The binder covered a patch on a cyanobacterial nuclease A inhibitor family protein, made up of a glutamate-rich loop with a methionine, the tail of the chain, and one face of a nearby helix. Every structure and outcome here came from computational prediction, not from laboratory measurement.

Target sequence: MINQVTENLKQTSHDLLMMSESEYPFEVVCWKDQAQEPLTNEKLLQLTSHPLETPIELVDLDYFFRNSAEEKEWHNEIQKQDVQKFQTMLKTLKHNLTDIQVYRLGTINIDVYIIGKTASGDLAGISTKVVET

Starting binder, a 79-residue minibinder: SSLKEIIEYQMQRAKMRFLFKLTNLLKHLKEAKVKYYSGEFEDEQDREDTKILIFELQAKIIKAFIDYGKEIEELKALQ

The binder lay against this patch with its first helix. Its Tyr9 met the target's helix, its Arg13, Arg17, Phe20, Lys21 and Asn24 followed the loop from Met19 to Glu23, and its His28 reached the terminal Thr133. Each round changed the best design so far, called the parent sequence.

Round 1 made the change F20I, where Phe20 had packed against the target's Met19, Ser20 and Glu21. Afterwards, predicted affinity was higher. Ile20 kept the contacts with Ser20 and Glu21, while the binder's Met16 took up Met19 and its Ser1 reached Ile78. The smaller side chain may have let the helix settle more closely. F20I was carried forward.

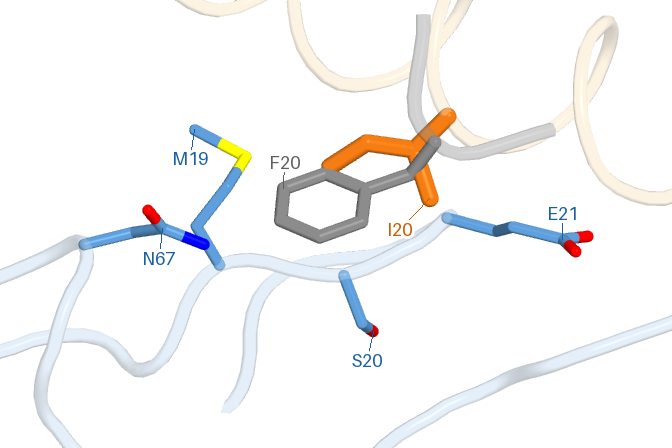
F20I beside the target's Met19, Ser20 and Glu21, with the old side chain gray, the new one orange and target residues blue. Throughout, dashed lines are the polar contacts of just the one model drawn; the text counts only contacts that most of the models share.

Round 2 tried Y9K/R13N. Tyr9 had rested on the target's Ile78 and Gln79 and hydrogen-bonded to Asp82; Arg13 had lain against Met19 and Glu23, forming salt bridges to Glu23 and Asp82. The variant was predicted to bind far less tightly and could not be placed reliably. Removing both partners of Asp82 may have contributed.

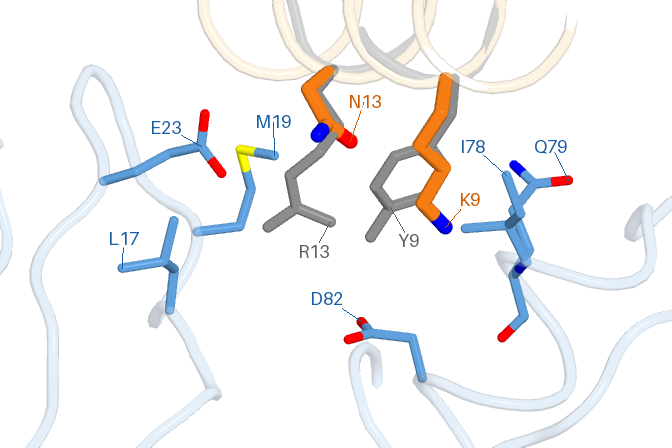
Y9K/R13N overlaid on the parent's pose, near the target's Glu23, Ile78 and Asp82.

Round 3 combined E5D/R13M/M16A. Glu5 had grazed the target's Ile78, Arg13 had paired with Glu23 and Asp82, and Met16 had touched Met19. Computed affinity fell steeply relative to the parent sequence, and no dependable pose emerged. Methionine has length but no charge for salt bridges, and alanine offers little packing, so either could have mattered.

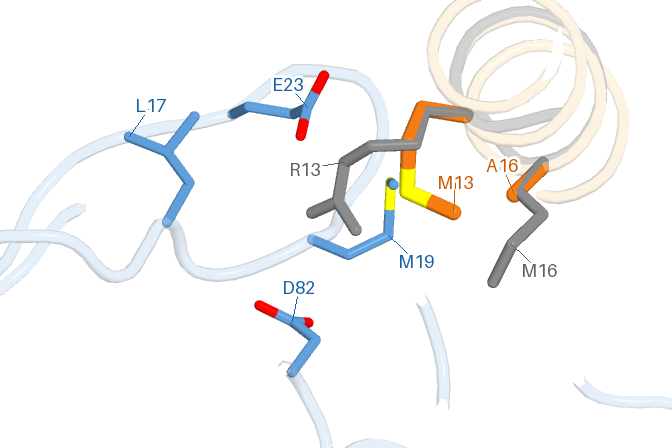
R13M and M16A overlaid on the parent's pose, near the target's Met19, Glu23 and Asp82.

Round 4 introduced E5D/R17Y/I20L. Glu5 had brushed the target's Ile78, Arg17 had stretched across Met19, Glu21 and Ser22 to a salt bridge with Glu23, and Ile20 had sat on Ser20 and Glu21. Binding was expected to be much poorer, and the binder's position was uncertain. Losing a positive charge over the acidic loop was a plausible cause, though not an isolated one.

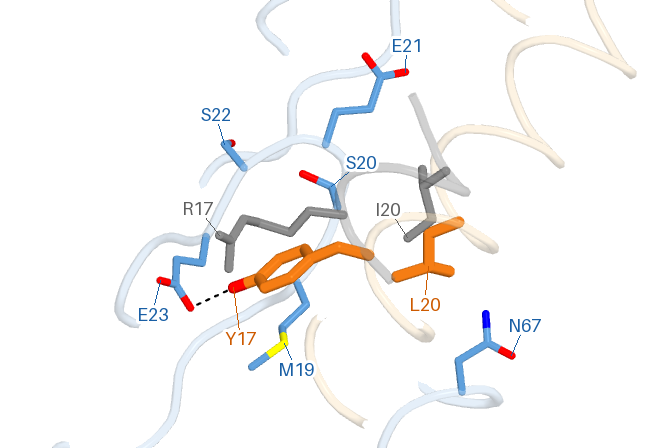
R17Y and I20L by the target's loop from Met19 to Glu23.

Round 5 tested Y9D alone, replacing the ring that touched the target's Ile78, Gln79 and Asp82. After this change, modelled affinity was lower. Asp9 reached only Ile78, and the binder's Arg13 stopped packing on Glu23. A short acid probably covered less surface and was a poor neighbor for Asp82.

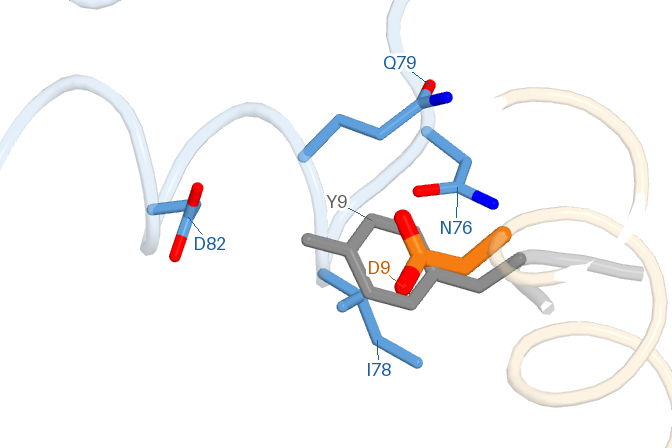
Y9D facing the target's Ile78, Gln79 and Asp82.

Round 6 made Y9D/K33I/Q58I. Tyr9 had contacted the target's helix, whereas Lys33 and Gln58 had no stable contact with the target. This binder was predicted to bind more tightly than the parent sequence. Asp9 again touched only Ile78, neither isoleucine engaged the target, and Ser1 left Ile78. Since Y9D alone had hurt, the gain presumably came from one or both isoleucines, perhaps through the binder's own fold; the contacts did not explain it. All three changes were kept.

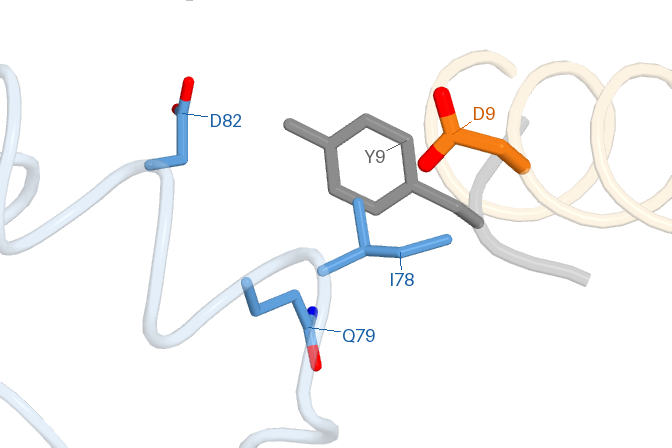
Y9D with the target's Ile78, Gln79 and Asp82.

Round 7 placed I62P/K63E in the binder's second helix, where neither old residue had consistently touched the target. Predicted affinity was roughly maintained. The new residues also stayed clear, although Arg13 lost its packing on the target's Glu23. Proline usually strains a helix, but distance from the interface may have softened the effect. The parent sequence was retained.

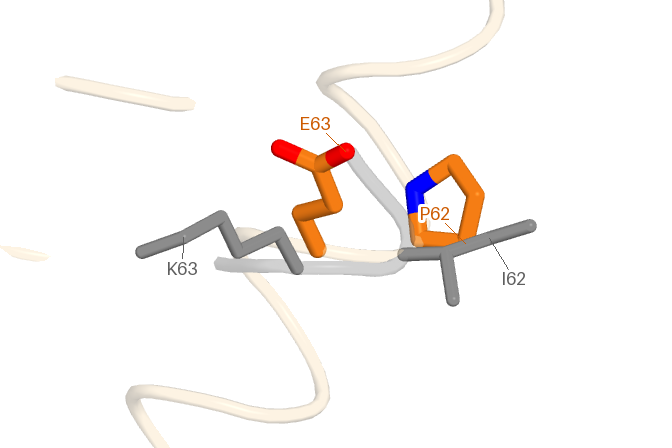
I62P/K63E, with no target residue near enough to be drawn.

Round 8 tried R13Y/N24K/L25T. Arg13 had touched the target's Met19 and paired with Glu23, Asn24 had hydrogen-bonded to Glu21, and Leu25 had skimmed Thr133. Binding was expected to be far poorer. Tyr13 lay on the target's Leu17 and Met19, Lys24 formed a salt bridge with Glu132, and Thr25 lost touch. The binder's Arg17 also stopped packing on Met19 and Glu23. New contacts toward the tail apparently could not offset the weaker hold on the loop.

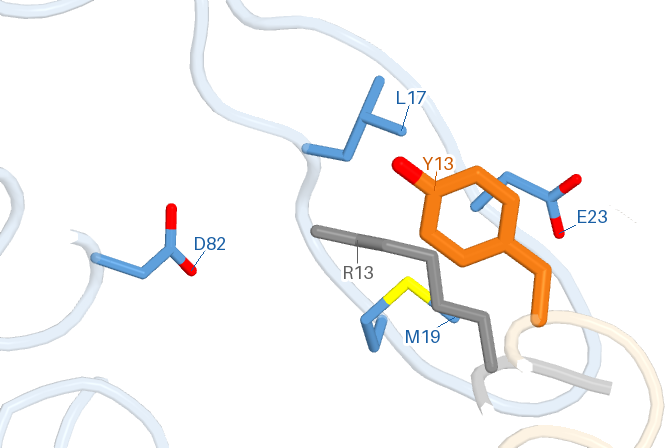
R13Y among the target's Leu17, Met19, Glu23 and Asp82.

Round 9 made the single change R13H, at the arginine spanning the target's Met19 and Glu23. Computed affinity was lower. His13 touched both, but a hydrogen bond replaced the salt bridge to Glu23, and the binder's Asp9 and His28 lost their holds on Ile78 and Thr133. Shorter and mostly neutral, histidine seemed only a partial substitute.

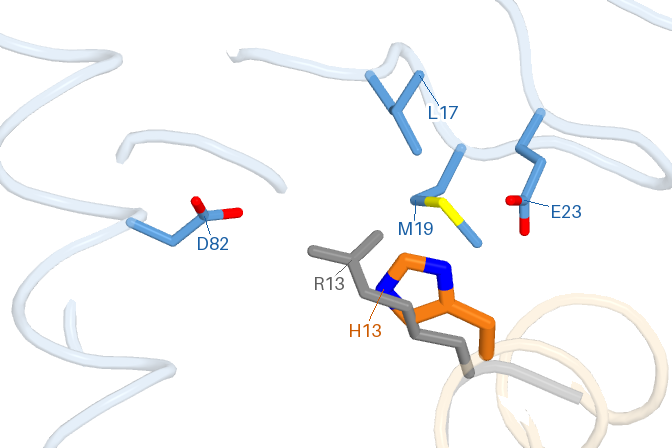
R13H near the target's Met19, Glu23 and Asp82.

Round 10 introduced Q12E/L25D, at residues that had only grazed the target's Gln79 and Thr133, respectively. The binder was predicted to bind much less tightly. Both acids remained marginal contacts. His28 lost its hydrogen bond to the target's Thr133, though the binder's Lys21 gained one there, along with a salt bridge to Glu21. Extra negative charge was probably unwelcome beside an acidic surface.

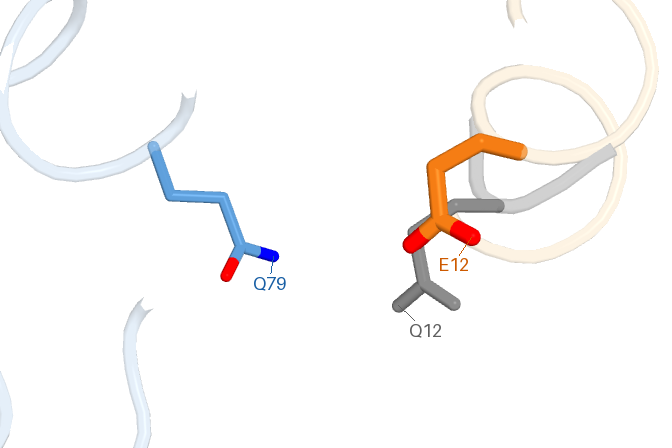
Q12E next to the target's Gln79.

Round 11 tested R13N by itself, again replacing the partner of the target's Met19 and Glu23. Modelled affinity dropped sharply. Asn13 made no lasting contact and the binder shifted, suggesting that arginine's reach and charge had helped fix its position. This change alone could have accounted for round 2.

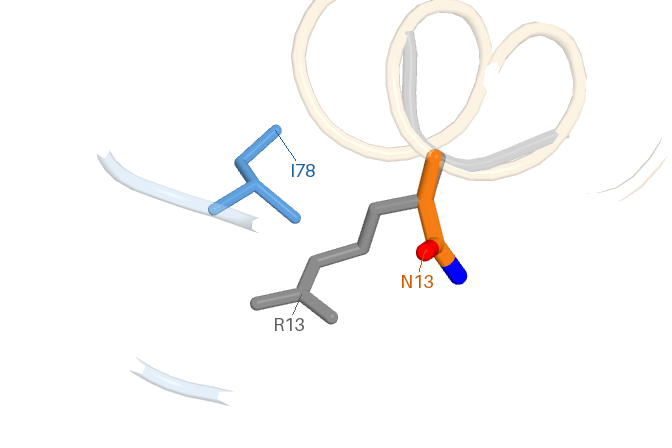
R13N near the target's Ile78, with the two binders superimposed.

Round 12 combined R13K/K21Q/N24S. Arg13 had paired with the target's Glu23, while Lys21 had packed against Glu21 and Asn24 had hydrogen-bonded to it. Binding was expected to be much poorer. The binder adopted another pose, with Lys13 disengaged, Gln21 brushing the target's Asn76 and Gln79, and Ser24 brushing Trp74. Keeping a charge at position 13 was not enough here, perhaps because the hold on Glu21 changed too.

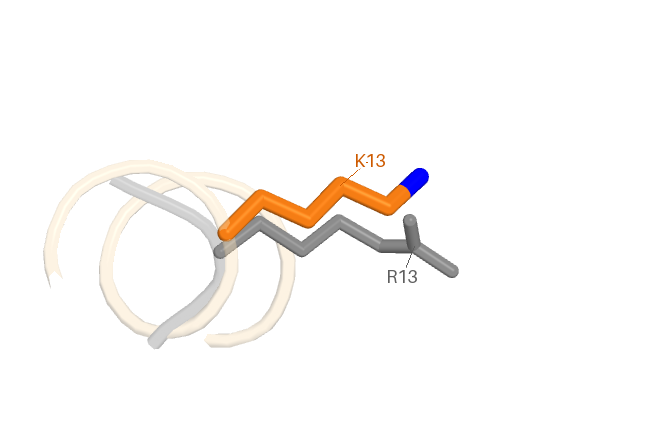
R13K with the two binders superimposed and no target residue within drawing range.

Round 13 made K21R/K60M. Lys21 had rested on the target's Glu21, and Lys60 had lacked a regular contact. After these changes, predicted affinity was higher. Arg21 still packed on Glu21, and Met60 stayed off the target. Arginine's broad charged group may have suited the acidic loop, but the contacts revealed no cause and neither change was tested alone. Both were carried forward.

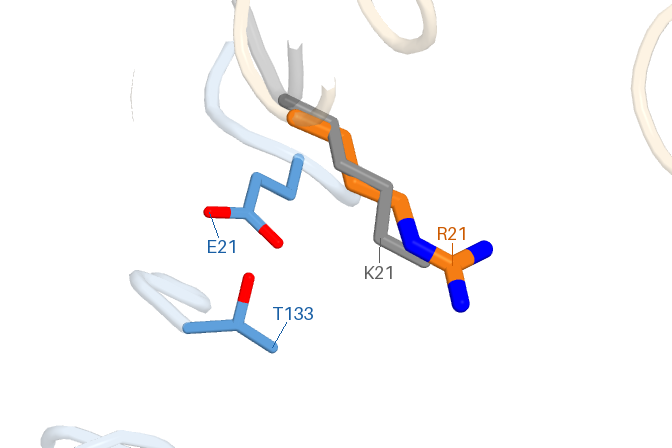
K21R beside the target's Glu21 and Thr133.

Round 14 tried E5R/D9A/H28Q. Glu5 had grazed the target's Ile78, Asp9 had packed on it, and His28 had hydrogen-bonded to the backbone of Thr133. The variant was predicted to bind far less tightly. Arg5 and Ala9 made no steady contact, Gln28 only skimmed Thr133, and Arg13 gained the target's Leu17 but lost a salt bridge to Asp82. Loosening both ends of the interface together was the likely cost.

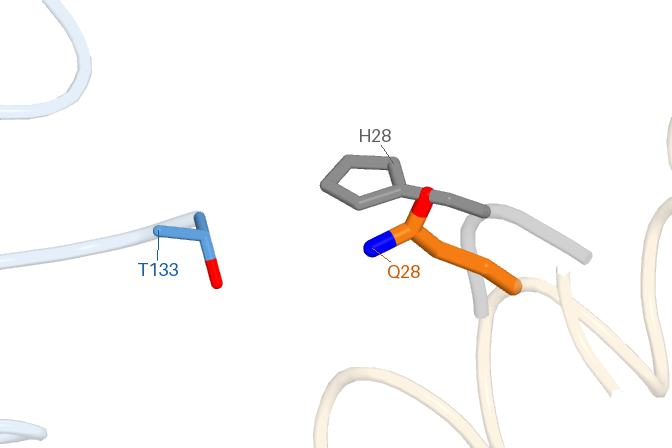
H28Q by the target's Thr133.

Round 15 made the change R21N, where Arg21 had lain against the target's Glu21. Computed affinity decreased greatly. The binder sat in a different pose, with Asn21 hydrogen-bonded to the target's Asn76. A long, positive side chain here had probably helped keep the helix aligned on the loop.

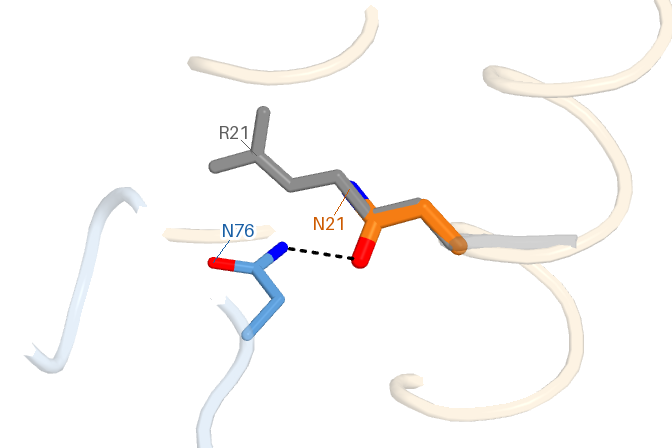
R21N and the target's Asn76, with the two binders superimposed.

Round 16 introduced I20K/R21E. Ile20 had covered the target's Ser20 and Glu21, and Arg21 had also touched Glu21. Binding was expected to be far poorer. The pose changed, leaving Lys20 without a stable partner and the new glutamate hydrogen-bonded to the target's Asn76. Repulsion from the acidic loop and lost nonpolar packing may both have contributed.

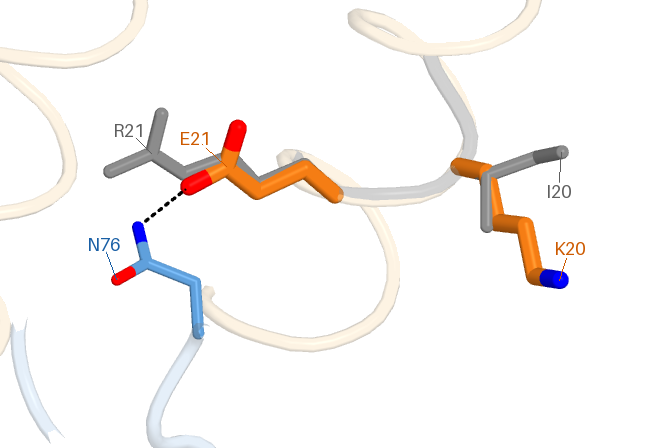
I20K/R21E and the target's Asn76, with the two binders superimposed.

Round 17 tested E5Y/I20L. Glu5 had made glancing contact with the target's Ile78, and Ile20 had packed on Ser20 and Glu21. Modelled affinity was lower. Tyr5 settled onto Ile78, but Leu20 touched only Ser20. Leucine's different branching may have fitted the loop less well, although the two changes were not separated.

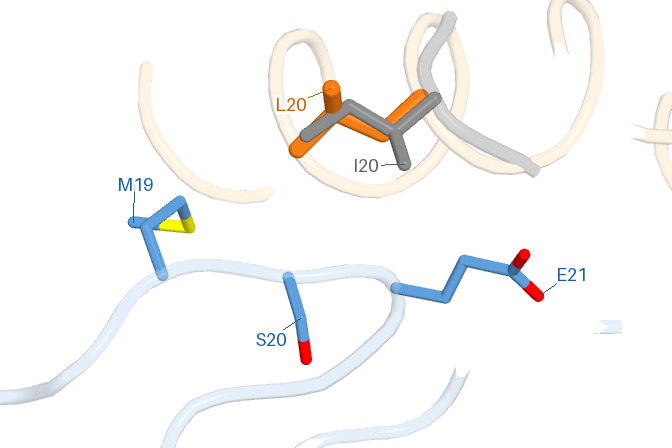
I20L against the target's Met19, Ser20 and Glu21.

Round 18 made M16W/N24Y, where Met16 had packed on the target's Met19 and Asn24 had hydrogen-bonded to Glu21. The binder was predicted to bind much less tightly, and no trustworthy placement was found. The bulky rings may have crowded the interface, but there were no reliable contacts to confirm that.

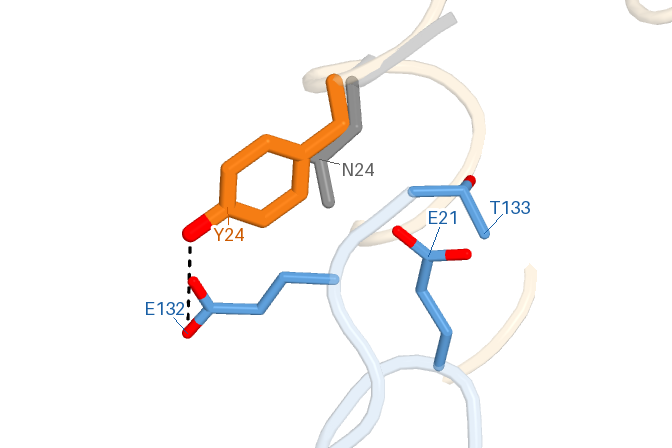
N24Y near the target's Glu21, Glu132 and Thr133.

The best design overall came from round 13 and carried Y9D/F20I/K21R/K33I/Q58I/K60M. Its interface was modelled with confidence, and its predicted binding was far better than that of the starting binder.

Final sequence: SSLKEIIEDQMQRAKMRFLIRLTNLLKHLKEAIVKYYSGEFEDEQDREDTKILIFELIAMIIKAFIDYGKEIEELKALQ

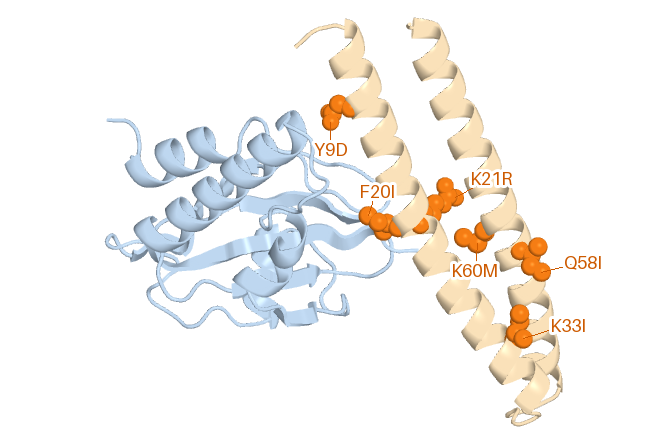
The final complex, with the target pale blue, the binder pale orange and side chains that differ from the start as orange spheres.

The predictions favored a helix presenting long, positive side chains to this acidic patch. The clearest cases were the binder's Arg13, bridging the target's Glu23 and Asp82, and arginine or lysine at position 21, against Glu21. Arg17 also paired with Glu23, though it was never changed alone. Moderately sized nonpolar residues suited the loop, with Met16 on the target's Met19 and Ile20, preferred to phenylalanine, on Ser20 and Glu21. The best design also kept Asn24 hydrogen-bonded to Glu21, and Leu25 and His28 at Thr133. At position 9, facing Ile78, tyrosine beat aspartate in the direct comparison, even though aspartate survived.

The predictions disfavored shortening or neutralizing positions 13 and 21 and adding acids along the binding face. Variants with new aromatic rings at 13, 16, 17 or 24 also fared badly, always alongside other changes. Nonpolar residues at 33, 58 and 60 accompanied predicted gains without touching the target, so positions outside the interface deserved attention too.